# Side-chain replacements in a minibinder against a CheX-like protein

The starting design is a 69-residue helical minibinder. Its second and third helices, and the loop between them, lie against a mostly helical face of the target, a chemotaxis phosphatase CheX-like domain-containing protein.

Target sequence: MPATENATPQNEIVNRLDTAVSEVFEMMLERSCDPLDGDVTIVDGRIMARIQFTGAITGECILYASQATAEVTAEALLGAVSQPCDPMVDDAIGELCNMIAGGWKNKLEHPQASCLISVPAVTREGLIGLEGKFGTKFSRTYSFQGNVFGILLAF

Starting design: MSYPERVFREFEETLEEQKRLGVPPEKIEYLKGLGRRLARFVDSGYDSEDGMANFLFRLSIKAMEEANQ

Structure prediction before any mutation:
């Protein structure tokens, strides 16, 4: 395949991720979410929602955020969050990760194979277990109402 | 009827019951909209079916708890 339109496999993967994130935020939260240029470090990104891919792709989609960012995002999805550290924040972040992973996998060009996603697993221990597990990792950060979160794809 | 549509219909029925039990109508309409959008995503393959059912179930319980406070 010629490299027309200056696209690379990594650019296509990231562009699909950006599209999936935008679709989820616009359709489910009725809000915009902007990808950030460069590597933005999220120091307190201890909340991690993890989705595993099986089938056509074996890998993971991980959304990570600080507690503050998770609360803002959960409130936008759910309409209200009544208490600090409400367990529904974890459920909302897990579901966002699930929708983004699902949207991203649906843009894969593998018509003969299916790709399944797991239920989300949400933890508060930060980005543990990413090193060396998969050969390819793609990282993007996003801004939602001035709050930064990250997404990692590994496969 | 697809599984996501069945889950959404059950969620909708629960919300109608909660409306009768005092959950504000505007909250009910918001949650119906959220559930409907989520069901559409799952039909398109964006979400796992078990994830949708669990999320909507917990959401309905939370809405009732908040109305009782």
């Amino acid at each position: 395949m010629p490299a027309t339109e200056n696209a690379t496999p990594q650019n296509e993967i990231v562009n699909r991720l950006d599209t999936a994130v935008s679709e989820v935020f616009e359709m489910m939260l009725e809000r915009s979410c902007d990808p950030l240029d460069g590597d933005v470090t999220i120091v307190d990104g201890r909340i991690m929602a993890r989705i595993q891919f099986t089938g056509a792709i074996t890998g993971e989609c991980i959304l990570y955020a600080s507690q503050a960012t998770a609360e803002v995002t959960a409130e936008a999805l759910l309409g209200a969050v009544s208490q600090p550290c409400d367990p529904m924040v974890d459920d909302a972040i897990g579901e966002l990760c699930n929708m983004i992973a699902g949207g991203w996998k649906n843009k894969l060009e593998h018509p003969q194979a299916s790709c399944l996603i797991s239920v989300p697993a949400v933890t508060r221990e930060g980005l543990i277990g990413l090193e060396g597990k998969f050969g390819t990792k793609f990282s993007r950060t996003y801004s939602f109402q001035g709050n930064v979160f990250g997404i990692l794809l590994a496969f | 009827m697809s599984y996501p549509e069945r889950v959404f219909r059950e969620f909708e029925e629960t919300l109608e019951e909660q409306k009768r039990l005092g959950v504000p109508p505007e909250k009910i309409e918001y949650l119906k909209g959220l559930g409907r959008r989520l069901a559409r995503f799952v039909d398109s393959g964006y979400d796992s079916e078990d994830g949708m059912a669990n999320f909507l179930f917990r959401l309905s319980i939370k809405a009732m708890e908040e109305a009782n406070q």

The binder's helix 2 covers a patch rich in methionine and leucine, its loop lies over target G102 and G103, and its helix 3 meets target M88 and nearby acidic residues. All structures and outcomes here are model predictions, not experimental measurements.

Each mutant is made from, and compared with, the best design so far. Replacements always refer to binder residues.

## 1. R37M and F55R

Binder R37 hydrogen-bonds to the backbone of target M27 and M28, while F55 rests against target L78, M88, D91 and E95. The mutant is far inferior by the score, and no reliable pose emerges. Burying a charge in the ring's place is a plausible cause, though either replacement could be responsible.

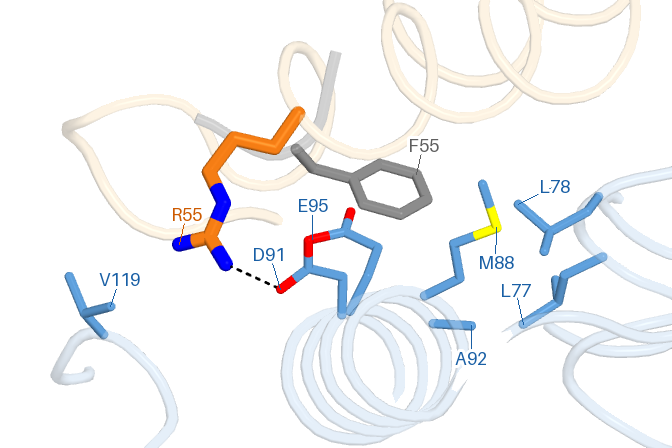
F55R beside target L78, M88, D91 and E95, with the old side chain gray, the new one orange and target residues blue. Here and below, any dashes link polar atoms that lie close in one sampled model; the description keeps to bonds found in a majority of the models.

## 2. L38M and K62R

Binder L38 touches target E95 and M99; K62 forms a salt bridge with target D86 and touches M88. The pair is predicted to be harmless but offers no gain, and is not kept. Methionine contacts target M28 and E95, and arginine retains the bridge. Conserved chemistry probably explains the tie.

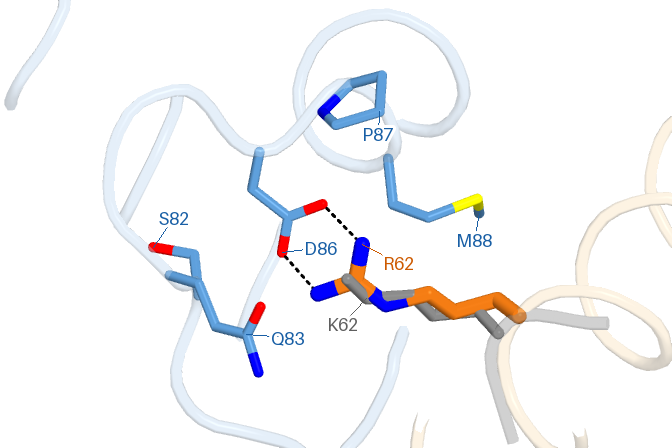
K62R near target D86 and M88.

## 3. D47T and R58Y

In the binder loop, D47 hydrogen-bonds to target N98 near the like-charged E95. On helix 3, R58 pairs with target D91. These replacements are predicted to be harmful. The mutant cannot be placed with confidence, so there are no contacts to explain why.

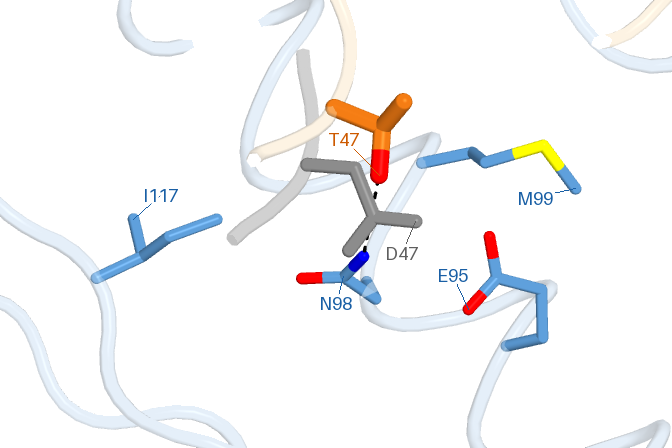
D47T beside target E95, N98 and M99.

## 4. F41I and R58I

Binder F41 covers target V24, M27, M28 and M99, and R58 forms its salt bridge with target D91. The score is essentially unchanged, so the starting design stays. Each isoleucine touches the same partners as its predecessor. The bridge is gone, suggesting that nonpolar contact can suffice here.

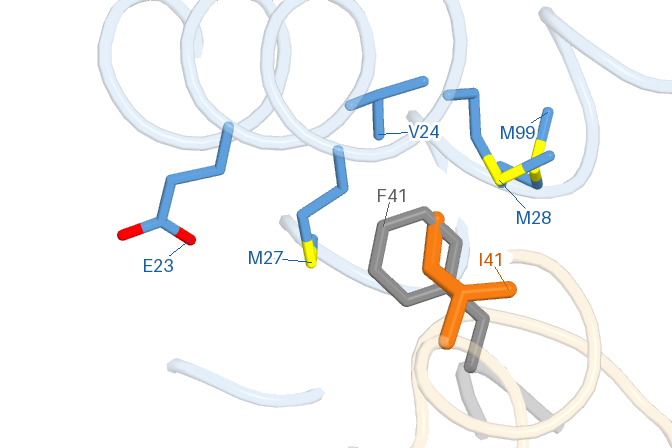
F41I among target V24, M27, M28 and M99.

## 5. Y3R and K27R

Binder Y3, on helix 1, has no lasting target contact; K27, on helix 2, grazes target L78 and A80. This mutant is superior by the score, and both replacements carry forward. Binder R27 hydrogen-bonds to the backbone of target L78, while binder R3 remains unengaged. Arginine's longer reach may help, although binder Y46 also gains a bond to target K107 and neither replacement is tested alone.

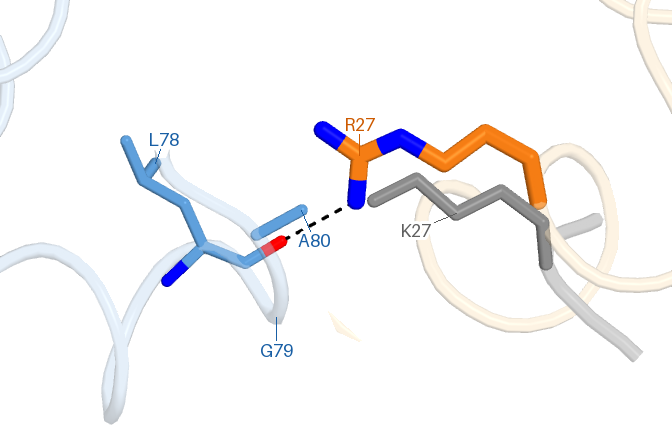
K27R beside target L78, G79 and A80.

## 6. R37K and L59P

Binder R37 lies against target M28 and bonds to its backbone, while L59 touches target M88. The combination is predicted to be very harmful and yields no dependable pose. Proline lacks a backbone amide hydrogen and may disrupt helix 3, obscuring any effect of the lysine.

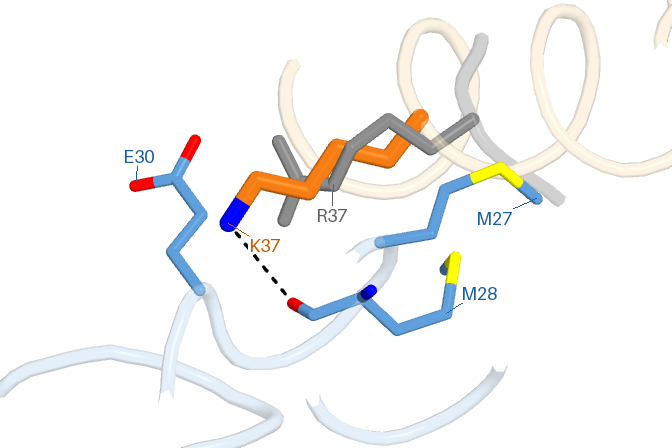
R37K near target M27, M28 and E30.

## 7. R37V and Y46N

Binder R37 contacts target M28, and the loop's Y46 hydrogen-bonds to target E23 and K107 while covering G103. By the score, the result is far inferior. Its placement is uncertain, but both shorter side chains may fail to reach the old partners.

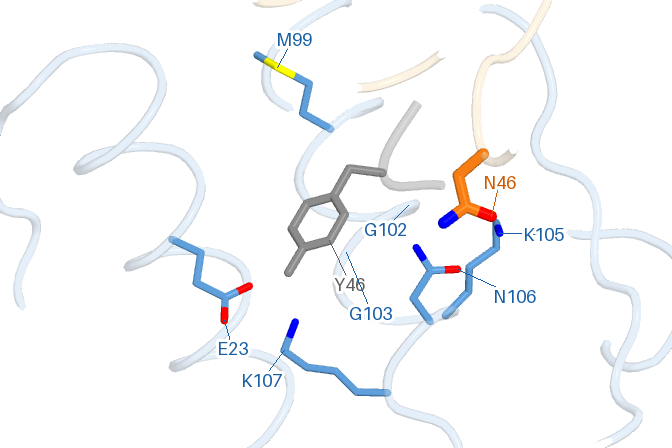
Y46N, laid onto the earlier design's pose, near target E23, G103 and K107.

## 8. Y30H and D47L

Binder Y30 lies along target L77 to G79, bonding to the backbone of A76, L77 and G79. Binder D47 touches target N98 and M99. The prediction is that this pair is very harmful. Leucine keeps both neighbors, though without a hydrogen bond, whereas histidine only brushes target L78 and G79. Losing the tyrosine therefore seems the likelier cause.

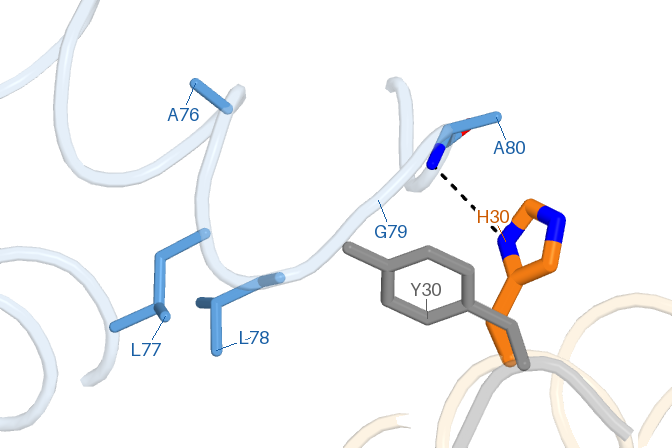
Y30H beside target A76 to A80.

## 9. Q18A and S44I

Binder Q18, on helix 1, makes no persistent target contact, and S44 bonds through its backbone to target N106. The mutant is far superior by the score and becomes the best design so far. That bond persists and binder F55 gains contact with target M88, but the contacts do not explain so large a change. Better helix stability is one possibility.

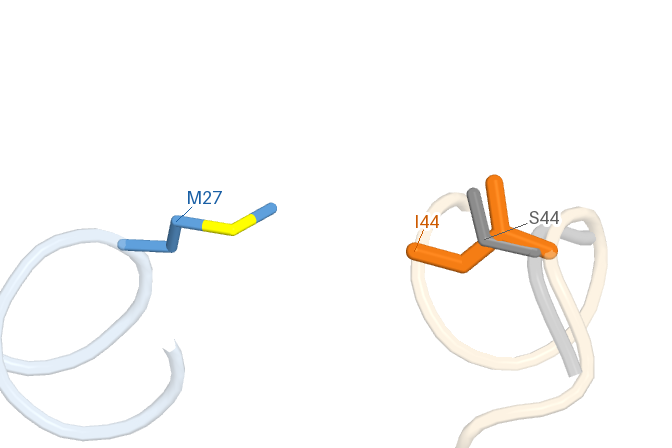
S44I near target M27.

## 10. D47L and G51A

Binder D47 bonds to target N98 close to E95, while G51, on helix 3, skims target E95, N98 and V119. Together the replacements are predicted to be helpful, and both are kept. Leucine settles against target E95, N98 and M99; alanine makes little contact. Relief of charge repulsion and a firmer helix may both contribute. This also points to Y30H as the trouble in mutant 8.

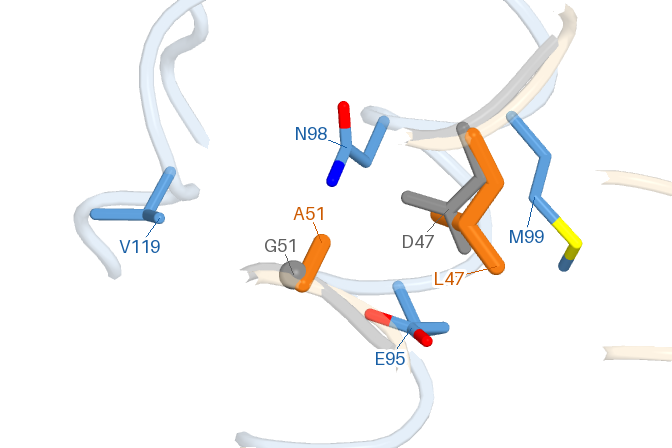
D47L and G51A beside target E95, N98, M99 and V119.

## 11. Y30R and Y46P

Binder Y30 bonds to the backbone of target A76 and L77, and Y46 to target E23 and K107. Replacing both is predicted to be very harmful. All these bonds vanish: arginine touches target G79 and approaches the like-charged target R31, while proline retains only target G103. Neighboring binder residues lose contacts too, suggesting a distorted loop.

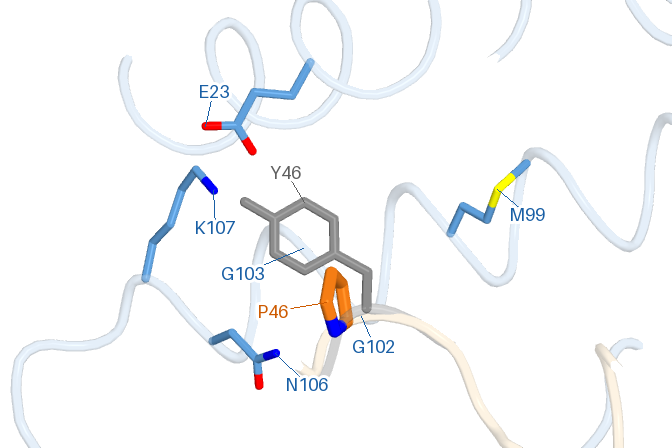
Y46P near target E23, G103, N106 and K107.

## 12. Y30L and Q69T

The ring of binder Y30 spans target L77 to G79, while the terminal Q69 scarcely reaches target S82. This mutant comes out far inferior by the score. Leucine touches only target G79, and threonine has no stable partner. Hydrophobicity alone apparently cannot substitute for tyrosine's ring and hydroxyl.

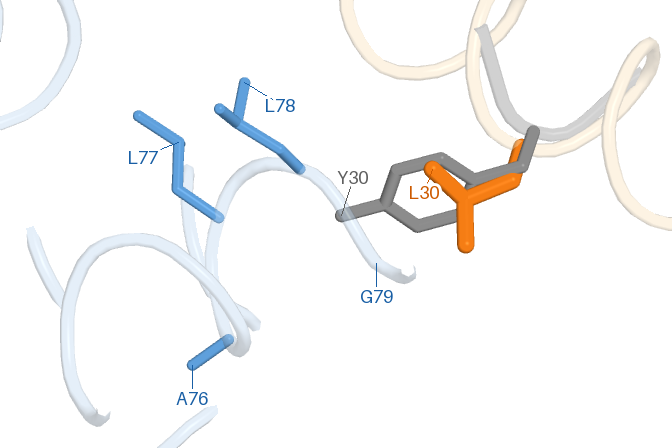
Y30L beside target A76 to G79.

## 13. F55N and R58Y

Binder F55 nestles among target L78, M88, D91, A92 and E95; R58 touches target M88 and pairs with D91. The score rates the mutant far inferior. The binder shifts pose, with asparagine bonding to target N98 and tyrosine reaching target V119 and P120. Losing the phenyl ring plausibly removes an anchor that these contacts cannot replace.

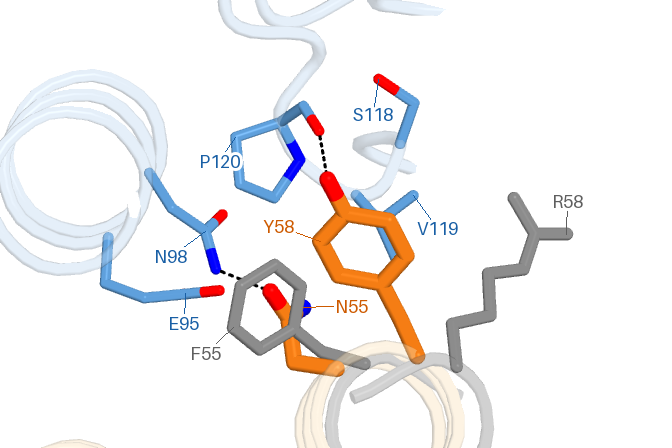
F55N and R58Y near target E95, N98, V119 and P120, with the old binder laid onto the new pose.

## 14. L59E and K62F

Binder L59 and K62 both touch target M88, and the lysine also bonds to target D86 and the A80 backbone. The change is predicted to be harmful. Glutamate lands near target D91, while phenylalanine meets target P87 and M88 without those bonds. A more negative helix probably suits this acidic region poorly.

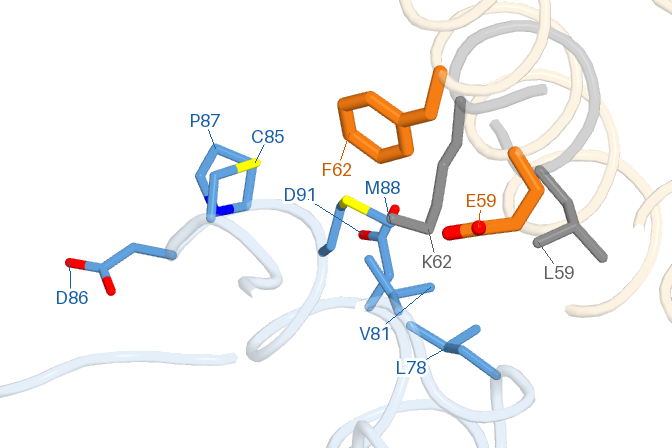
L59E and K62F near target D86, P87, M88 and D91.

## 15. L34A and L38E

On binder helix 2, L34 touches target L77 and L38 touches target M28. The resulting design is far inferior by the score. Alanine hardly reaches the surface, glutamate sits against target E95, and binder Y30 loses its hold on target L77. Lost packing and charge repulsion may both matter.

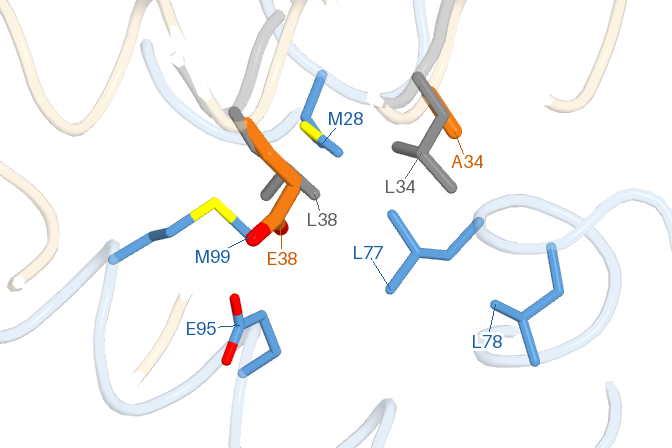
L34A and L38E beside target M28, L77 and E95.

## 16. L47G and L59G

Binder L47 covers target E95, N98 and M99, and L59 leans on target M88. Removing these side chains is predicted to be harmful. The glycines make only glancing contact, and probably cost both buried surface and backbone rigidity.

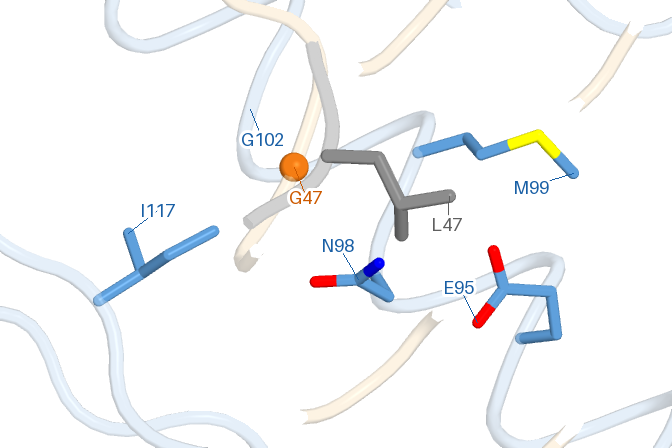
L47G near target E95, N98 and M99.

## 17. A51Y and K62H

Binder A51 lightly touches target E95 and N98, while K62 engages target A80, D86 and M88. This pairing is predicted to be very harmful. Tyrosine gains backbone bonds to target I117, S118 and V119, but histidine keeps only target M88, and binder F55 loses target L78. The gains seem not to offset lost charge pairing or possible crowding.

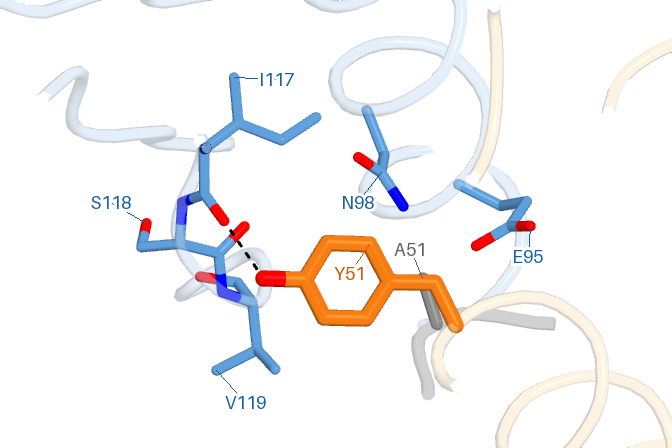
A51Y beside target N98 and I117 to V119.

## 18. S2D and Y30K

Binder S2 has no regular target partner, whereas Y30 holds the target segment from A76 to G79. By the score, the mutant is far inferior. Neither new residue makes a lasting contact, which again suggests that losing the tyrosine is costly.

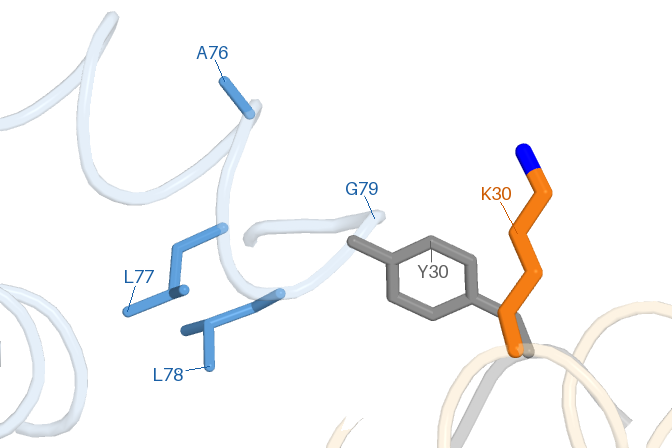
Y30K near target A76 to G79.

## What the predictions favor

The best design overall is mutant 10, which carries Y3R, Q18A, K27R, S44I, D47L and G51A. It is far superior to the start by the score, and its interface is confidently predicted.

Final design: MSRPERVFREFEETLEEAKRLGVPPERIEYLKGLGRRLARFVDIGYLSEDAMANFLFRLSIKAMEEANQ

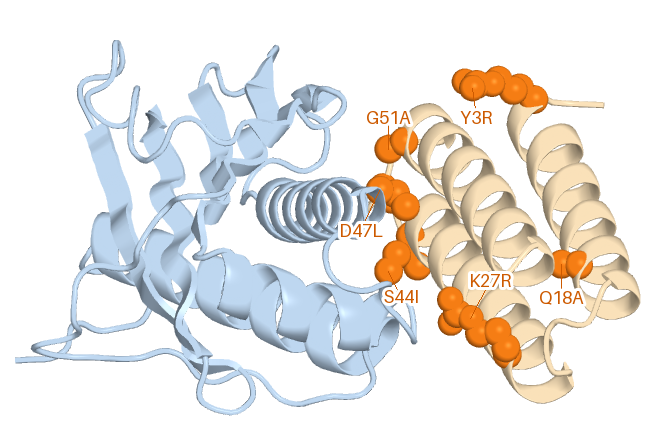
The final complex, with the target pale blue, the binder pale orange and side chains that differ from the start as orange spheres.

The predictions most consistently favor tyrosine at binder position 30, bonding to the backbone of target A76 and L77. Every mutant lacking it fares much worse, though each carries a second replacement. Binder R27 and R37 add further bonds to the target backbone, and Y46 covers target G102 and G103 while reaching E23 and K107.

Nonpolar side chains are favored at binder positions 34, 38, 41, 55 and 59, facing the target's methionines and leucines, with methionine tolerated at 38 and isoleucine at 41. Leucine at 47 with alanine at 51 is preferred, as is alanine at 18 with isoleucine at 44. Position 62 suits lysine or arginine opposite target D86, whereas the charge at 58 appears dispensable.

The predictions argue against acidic side chains near target D91 and E95, proline in the contacting loop or helix 3, polar replacements for binder F55, and trimming interface leucines to alanine or glycine.